Minibinder edits against a Sodalis ligni ankyrin repeat protein

The target is an ankyrin repeat domain-containing protein from Sodalis ligni.

Target sequence: MIKSGQCDINKQGSEGTTALHIAAKKGDIGIVRLLLEREDINVNCVHEDGDTALMVALAEKKYDVAKALMARKNINIRTKNNLGFSLLHIAMLHERGEQSIVNALLVKGLNVNDKSNDGFTPLEIAITQGFKAGVEALLLHPHTKAGLSQDRIKNHQLRALRTNQHEIAKIFERLSGTKMMSAQEFLHTYKR

Starting binder: MIDEDELTEEEKEIYSKYLPALLRNYKDKRSGRPDLSKKASKEAREISEKLYKLSGGKYLKPQ

A model of the two together, with the target as the first chain:
Amino acid sequence: MIKSGQCDINKQGSEGTTALHIAAKKGDIGIVRLLLEREDINVNCVHEDGDTALMVALAEKKYDVAKALMARKNINIRTKNNLGFSLLHIAMLHERGEQSIVNALLVKGLNVNDKSNDGFTPLEIAITQGFKAGVEALLLHPHTKAGLSQDRIKNHQLRALRTNQHEIAKIFERLSGTKMMSAQEFLHTYKR
Amino acid sequence: MIDEDELTEEEKEIYSKYLPALLRNYKDKRSGRPDLSKKASKEAREISEKLYKLSGGKYLKPQ
């Protein structure tokens, strides 16, 4: 039997999705656990957009599924999808992202300065999406701080102001060590 | 890769809308809303084209 049975659990349907991708998207932790009990499960399959099931779970805010997948010893947390997004980029997608997952990814040594295919870092996604706790977690990381010039701090403050993220803009104002432009001053000076 | 420091103020304002549009497209595609994903993808493409025209072709859309 050349490949009997093994392809069924990892069979890729339309758009390259597996049963694990589908269960992860739905947040069905019961089905995910059943799939993970199979010795032949490939937790690292990617669909046609390059997402693993873990990436799908995280992007869909299915955090109990994401945590279950991250607990697998054979999980590849360093894969990037077809936009060049790492798990750290994807963790920043939502204003109310899951802090415990962000912290776990940072402890596992994911690159805080990683750039997507379009040149965006996880910090820039977190600023744009209003994920204040994610911004704060990234800024505590030494490699983030090592890459922050005054020009970069100013650019991040402006990014926050242009996306109406005023609480985040205050964070970068304080980082400069010099009084930076307030939201009101920005609107008066730099509005369109 | 775009160097934000080299953008004019008009280009910076347009560029500031690119990442939000890209992320909306990504999220809508994952949520199974293809009509919203297609709209967001069109929005991101239009923003990229506008930057290309304003810069005189200096900025290429990354793949």
């Amino acid at each position: 039997m050349i490949k009997s049975g093994q392809c069924d659990i990892n069979k890729q349907g339309s758009e390259g999705t597996t049963a694990l991708h589908i269960a992860a998207k739905k947040g069905d932790i019961g089905i995910v656990r059943l799939l993970l009990e199979r010795e032949d499960i490939n937790v690292n399959c990617v669909h046609e957009d390059g997402d693993t099931a873990l990436m799908v779970a995280l992007a869909e805010k299915k955090y109990d599924v994401a945590k279950a997948l991250m607990a697998r010893k054979n999980i590849n947390i360093r894969t990037k999808n077809n936009l060049g997004f790492s798990l750290l980029h994807i963790a920043m997608l939502h204003e109310r992202g899951e802090q415990s997952i962000v912290n776990a990814l940072l402890v596992k040594g994911l690159n805080v300065n990683d750039k997507s295919n379009d040149g965006f870092t996880p910090l820039e996604i977190a600023i744009t999406q209003g994920f204040k706790a994610g911004v704060e977690a990234l800024l505590l990381h030494p490699h983030t701080k090592a890459g922050l010039s005054q020009d970069r701090i100013k650019n991040h403050q402006l990014r926050a102001l242009r996306t109406n993220q005023h609480e985040i803009a205050k964070i970068f104002e304080r980082l400069s060590g010099t009084k930076m432009m307030s939201a009101q001053e920005f609107l008066h000076t730099y509005k369109r | 890769m775009i160097d934000e420091d080299e953008l004019t103020e008009e280009e910076k304002e347009i560029y500031s809308k690119y990442l939000p549009a890209l992320l909306r497209n990504y999220k809508d595609k994952r949520s199974g809303r293809p009509d919203l994903s297609k709209k967001a993808s069109k929005e991101a493409r239009e923003i990229s084209e506008k930057l290309y025209k304003l810069s005189g072709g200096k900025y290429l859309k990354p793949q």

All structures and binding effects here come from calculation, not from measurement.

The first mutant changes the binder's L to Y at position 23 and S to I at position 31, both in helix 1. Computed binding drops sharply. Originally, L23 lies against target F85, I125 and Q129, and the S31 backbone hydrogen-bonds to target E60. The mutant cannot be placed reliably. Tyrosine may crowd a site suited to leucine, but either edit could be responsible. The starting design remains the current lead.

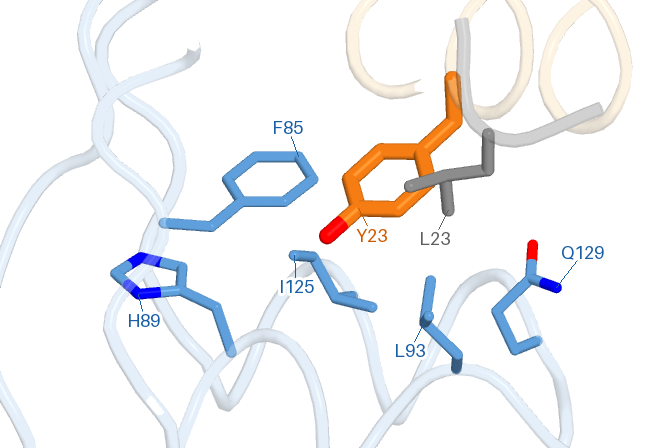
L to Y at position 23, overlaid on the earlier pose, with the old side chain gray, the new one orange and target residues, including F85, I125 and Q129, blue. Each close-up shows one of several predicted models, with close polar atoms joined by dashes; some don't hold up in repeat predictions, and the text doesn't count them.

L to W at position 19 with P to S at position 20 is disfavored by the calculation. In the current lead, L19 nestles among target F120, E124, I125 and T128, while P20 meets target T128. The new binding geometry is uncertain. Tryptophan's bulk is a plausible cause, though it is not tested alone.

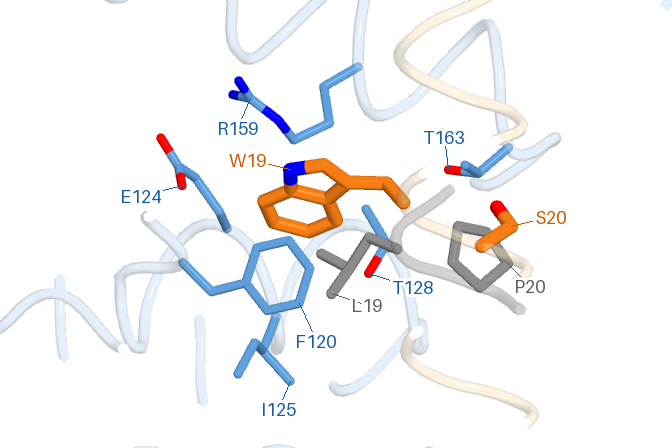
L to W at position 19 and P to S at position 20, near target F120, I125 and T128.

Changing Y to N at position 26 and K to T at position 27 is expected to reduce affinity greatly. Binder Y26 hydrogen-bonds to target D51 and N81 and rests against L83, F85 and L93, while binder K27 runs along target L93 and H94. No dependable complex emerges, perhaps because the shorter polar side chains cannot cover this largely hydrophobic surface.

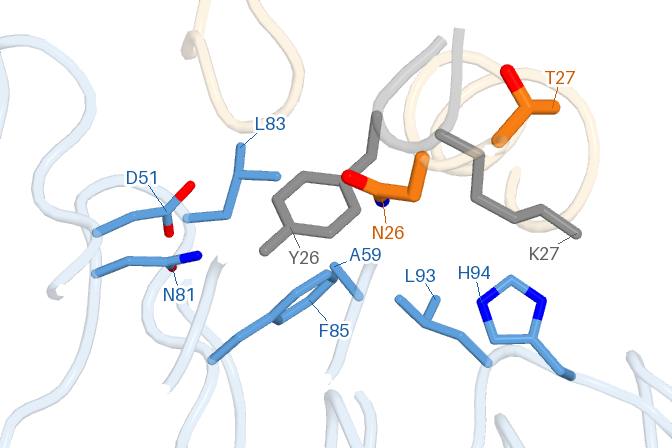
Y to N at position 26 and K to T at position 27, overlaid on the earlier pose beside target D51, N81, F85, L93 and H94.

With E to H at position 13 and L to F at position 19, computed binding goes down. These helix 1 edits remove the acid that pairs with target R162 and replace the leucine beside target F120 and I125 with a rigid ring. Either could matter, and the mutant's placement is too uncertain to say which.

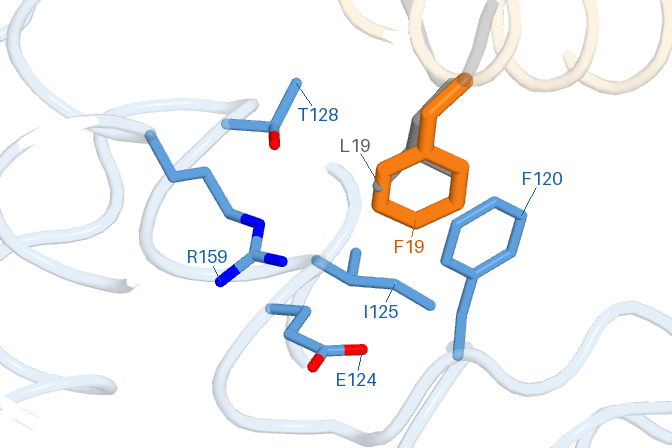
L to F at position 19, near target F120, E124, I125 and T128.

S to A at position 31 is computed to be favorable, and this mutant becomes the current lead. Serine's backbone hydrogen bond to target E60 gives way to glancing contact with target K25 and E60, which does not explain the gain. Alanine's stronger preference for a helix might.

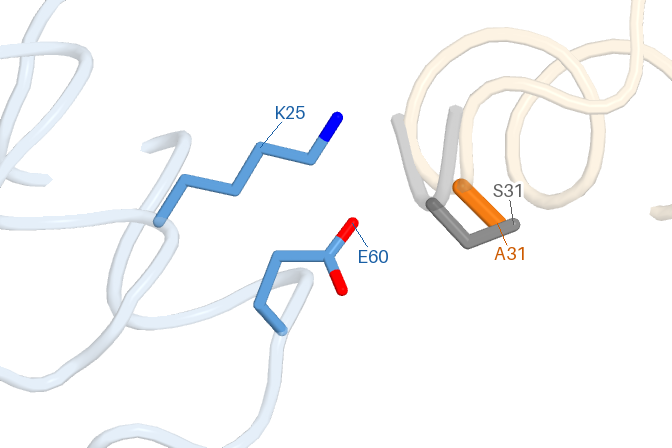
S to A at position 31, beside target K25 and E60.

L to V at position 19 is computed to be unfavorable. Valine still reaches target F120 but loses E124, I125 and T128, and binder P20 also parts from target T128. New contacts elsewhere, including a hydrogen bond from binder K12 to target N155, do not compensate. Taken with the aromatic replacements, this suggests that the site suits leucine's particular length and shape.

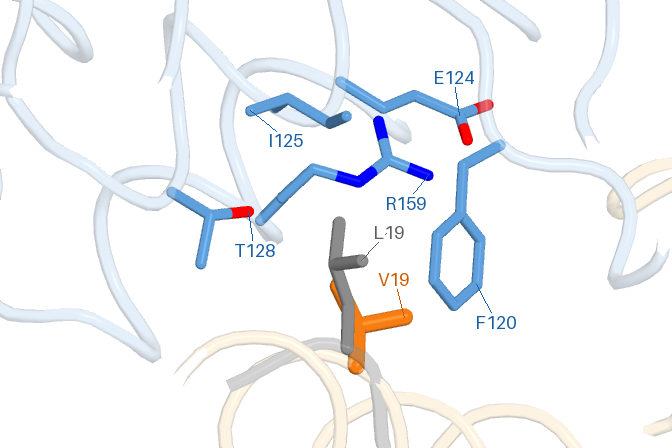
L to V at position 19, near target F120, E124, I125 and T128.

R to K at position 30 with P to V at position 34 is expected to enhance affinity, and both edits enter the current lead. Lysine keeps arginine's backbone hydrogen bond to target K25 and salt bridge to D51. It also restores a salt bridge to target D49 seen in the starting design, and settles against D51, A59 and E60. Binder position 34, in helix 2, makes no lasting target contact either way. The slimmer cation may fit this acidic patch better, but valine could contribute through the fold.

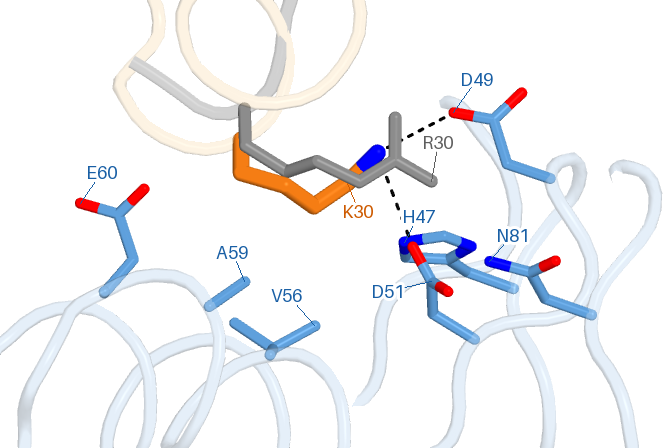
R to K at position 30, among target D49, D51, A59 and E60.

L to E at position 60 leaves computed binding about the same and is not kept. This binder loop leucine touches target D118, whereas glutamate does not stay in contact, so the interaction appears dispensable.

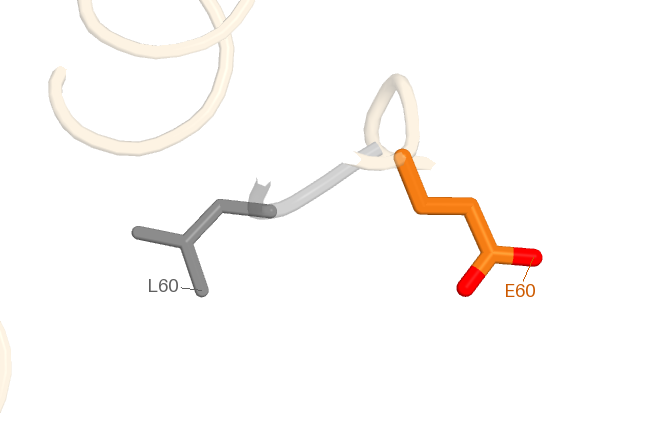
L to E at position 60, with the old binder overlaid on the new pose and no target residue close enough to draw.

The calculation of Y to W at position 26 comes out unfavorable. Tryptophan retains contact with target A59, L83, I90 and L93 but loses F85 and the hydrogen bonds to D51 and N81. Binder L23, K27 and K30 also give up some packing. Tyrosine probably fits because its ring covers hydrophobic surface while its hydroxyl reaches the polar edge.

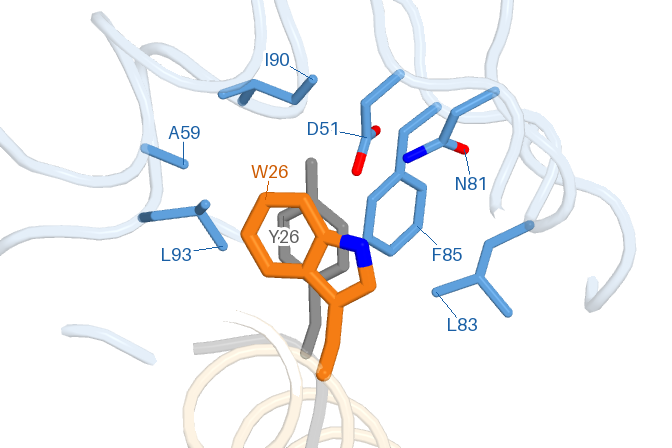
Y to W at position 26, near target D51, N81, L83, F85 and L93.

I to R at position 2 is computed to be neutral, so the current lead stands. Neither residue in this loop engages the target consistently, and the loss of binder M1's contact with target K115 has little apparent cost.

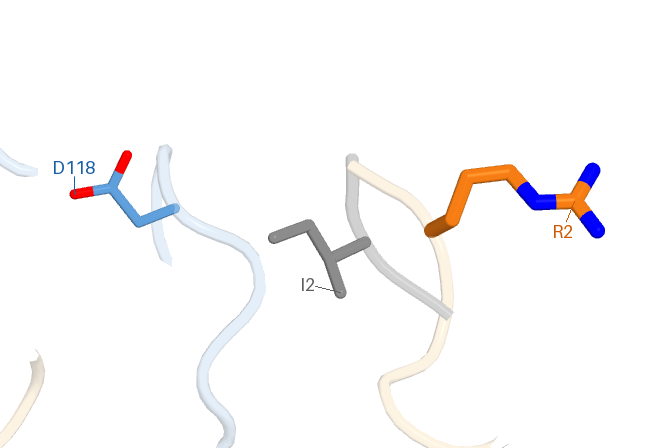
I to R at position 2, with target D118.

For P to V at position 20, computed binding goes up substantially, making this mutant the current lead. Proline sits against target T128, while valine only grazes T128 and T163. Elsewhere, binder Y15 gains hydrogen bonds to the backbone of target D118 and G119, and binder E13 comes to rest against target R162. Binder S16 and L23 lose contact with target R162 and L93, respectively. Proline cannot donate a helical hydrogen bond, so replacing it may let helix 1 seat its other side chains better.

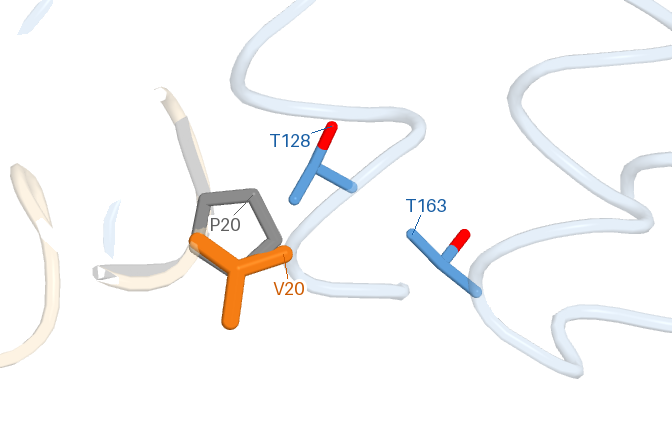
P to V at position 20, beside target T128 and T163.

S to A at position 41 is expected to leave affinity essentially unchanged and is dropped. This helix 2 position has no persistent target partner with either side chain.

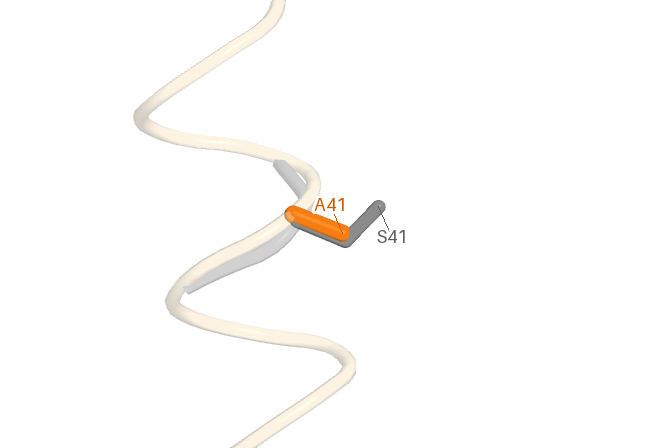
S to A at position 41, with no target residue close enough to draw.

Combining K to L at position 61 with P to S at position 62 makes little difference to computed binding, and neither edit is retained. Both loop positions newly engage target D118, leucine by packing and serine by hydrogen bonding. Losses may offset this, as binder Y15, L22 and L60 let go of target G119, F120 and D118, respectively.

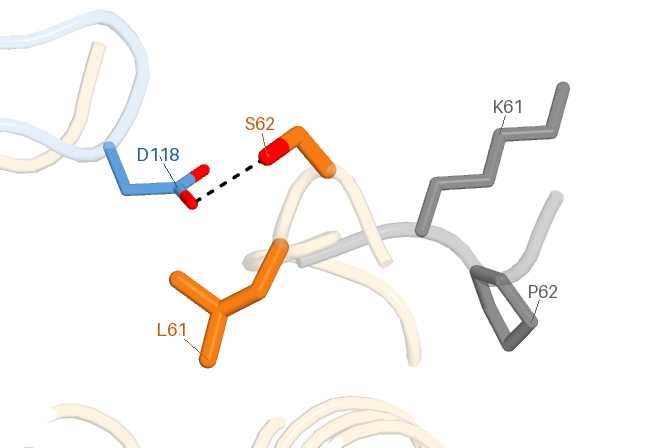
K to L at position 61 and P to S at position 62 near target D118, with the old binder overlaid on the new pose.

S to A at position 48 is neither favored nor disfavored by the calculation. Serine and alanine alike lack stable target contacts at this helix 2 site, and the current lead is unchanged.

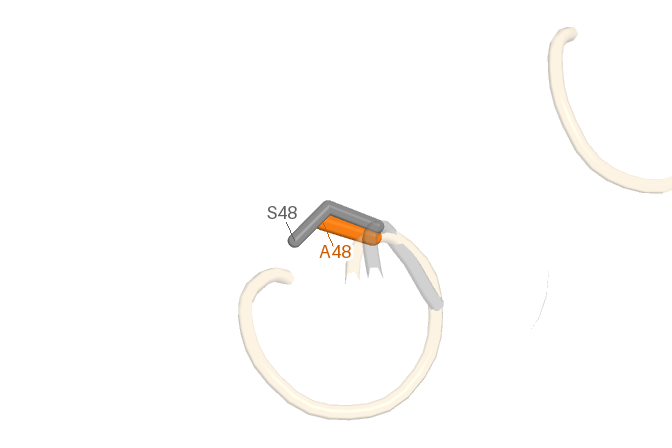
S to A at position 48, with no target residue in drawing range.

With D to E at position 28 and P to S at position 62, computed binding holds roughly level, and the mutant is set aside. Neither position holds onto the target before or after, so serine's earlier bonds to target D118 seem to depend on context. Binder K27 loses a hydrogen bond to the backbone of target L93 without evident penalty.

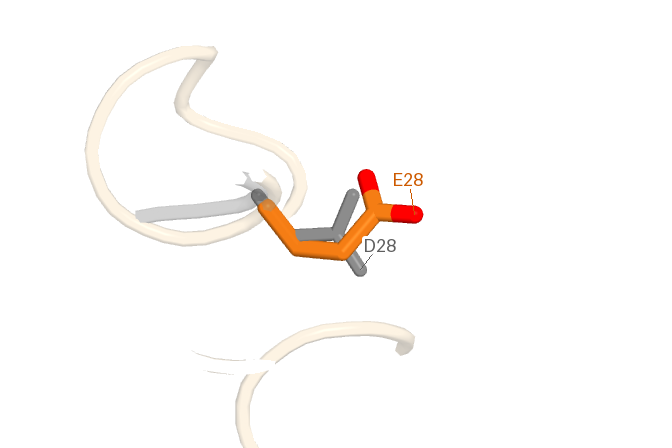
D to E at position 28, with no target residue near enough to show.

L to K at position 19 with Y to M at position 26 is computed to be strongly unfavorable, and no trustworthy binding geometry results. Lysine brings a charge to the position facing target F120 and I125. Methionine lacks both the ring that covers target L83, F85 and L93 and the hydroxyl that bonds to D51. Both edits plausibly hurt, but their shares cannot be separated.

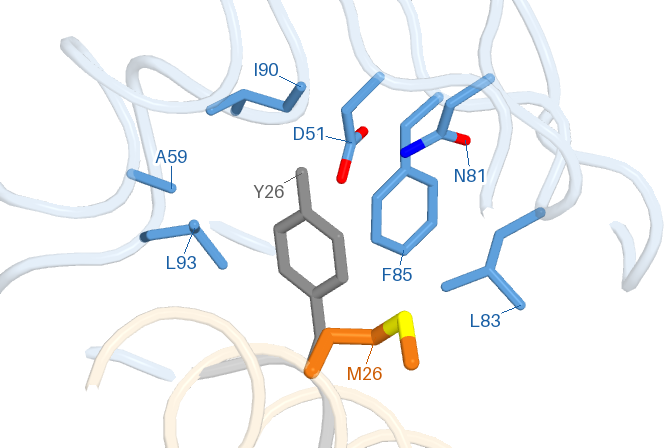
Y to M at position 26, overlaid on the earlier pose among target D51, L83, F85 and L93.

The best design overall carries P to V at position 20, R to K at position 30, S to A at position 31 and P to V at position 34. Its computed binding is far better than the starting design's, and its interface is predicted with confidence.

Final binder: MIDEDELTEEEKEIYSKYLVALLRNYKDKKAGRVDLSKKASKEAREISEKLYKLSGGKYLKPQ

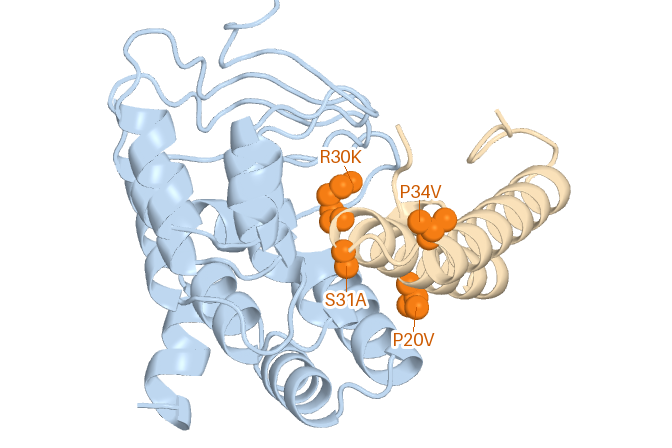
The whole final complex, with the target pale blue, the binder pale orange and the side chains that differ from the start as orange spheres.

For this target, the predictions favor an interface carried by binder helix 1. At its center are leucines at positions 19 and 23, facing target F120, I125 and F85, and tyrosine at 26, joining a hydrophobic patch to target D51. Single edits support L19 and Y26, while the case for L23 rests on its contacts and a paired edit. Binder Y15 and Y18, never varied, add aromatic packing and hydrogen bonds around target D118 and F120.

The modelled charges are complementary, with binder lysines at 29 and 30 facing the target's D49 and D51 patch, and binder acids at 4, 5 and 9 facing target R159, R152 and R162. The predictions also prefer valine over proline at 20 and alanine over serine at 31, and favor lysine at 30 as tested alongside valine at 34. They argue against resizing or charging position 19 and against replacing the tyrosine at 26, and they show no gain from the edits tried in the terminal loops or at positions 41 and 48.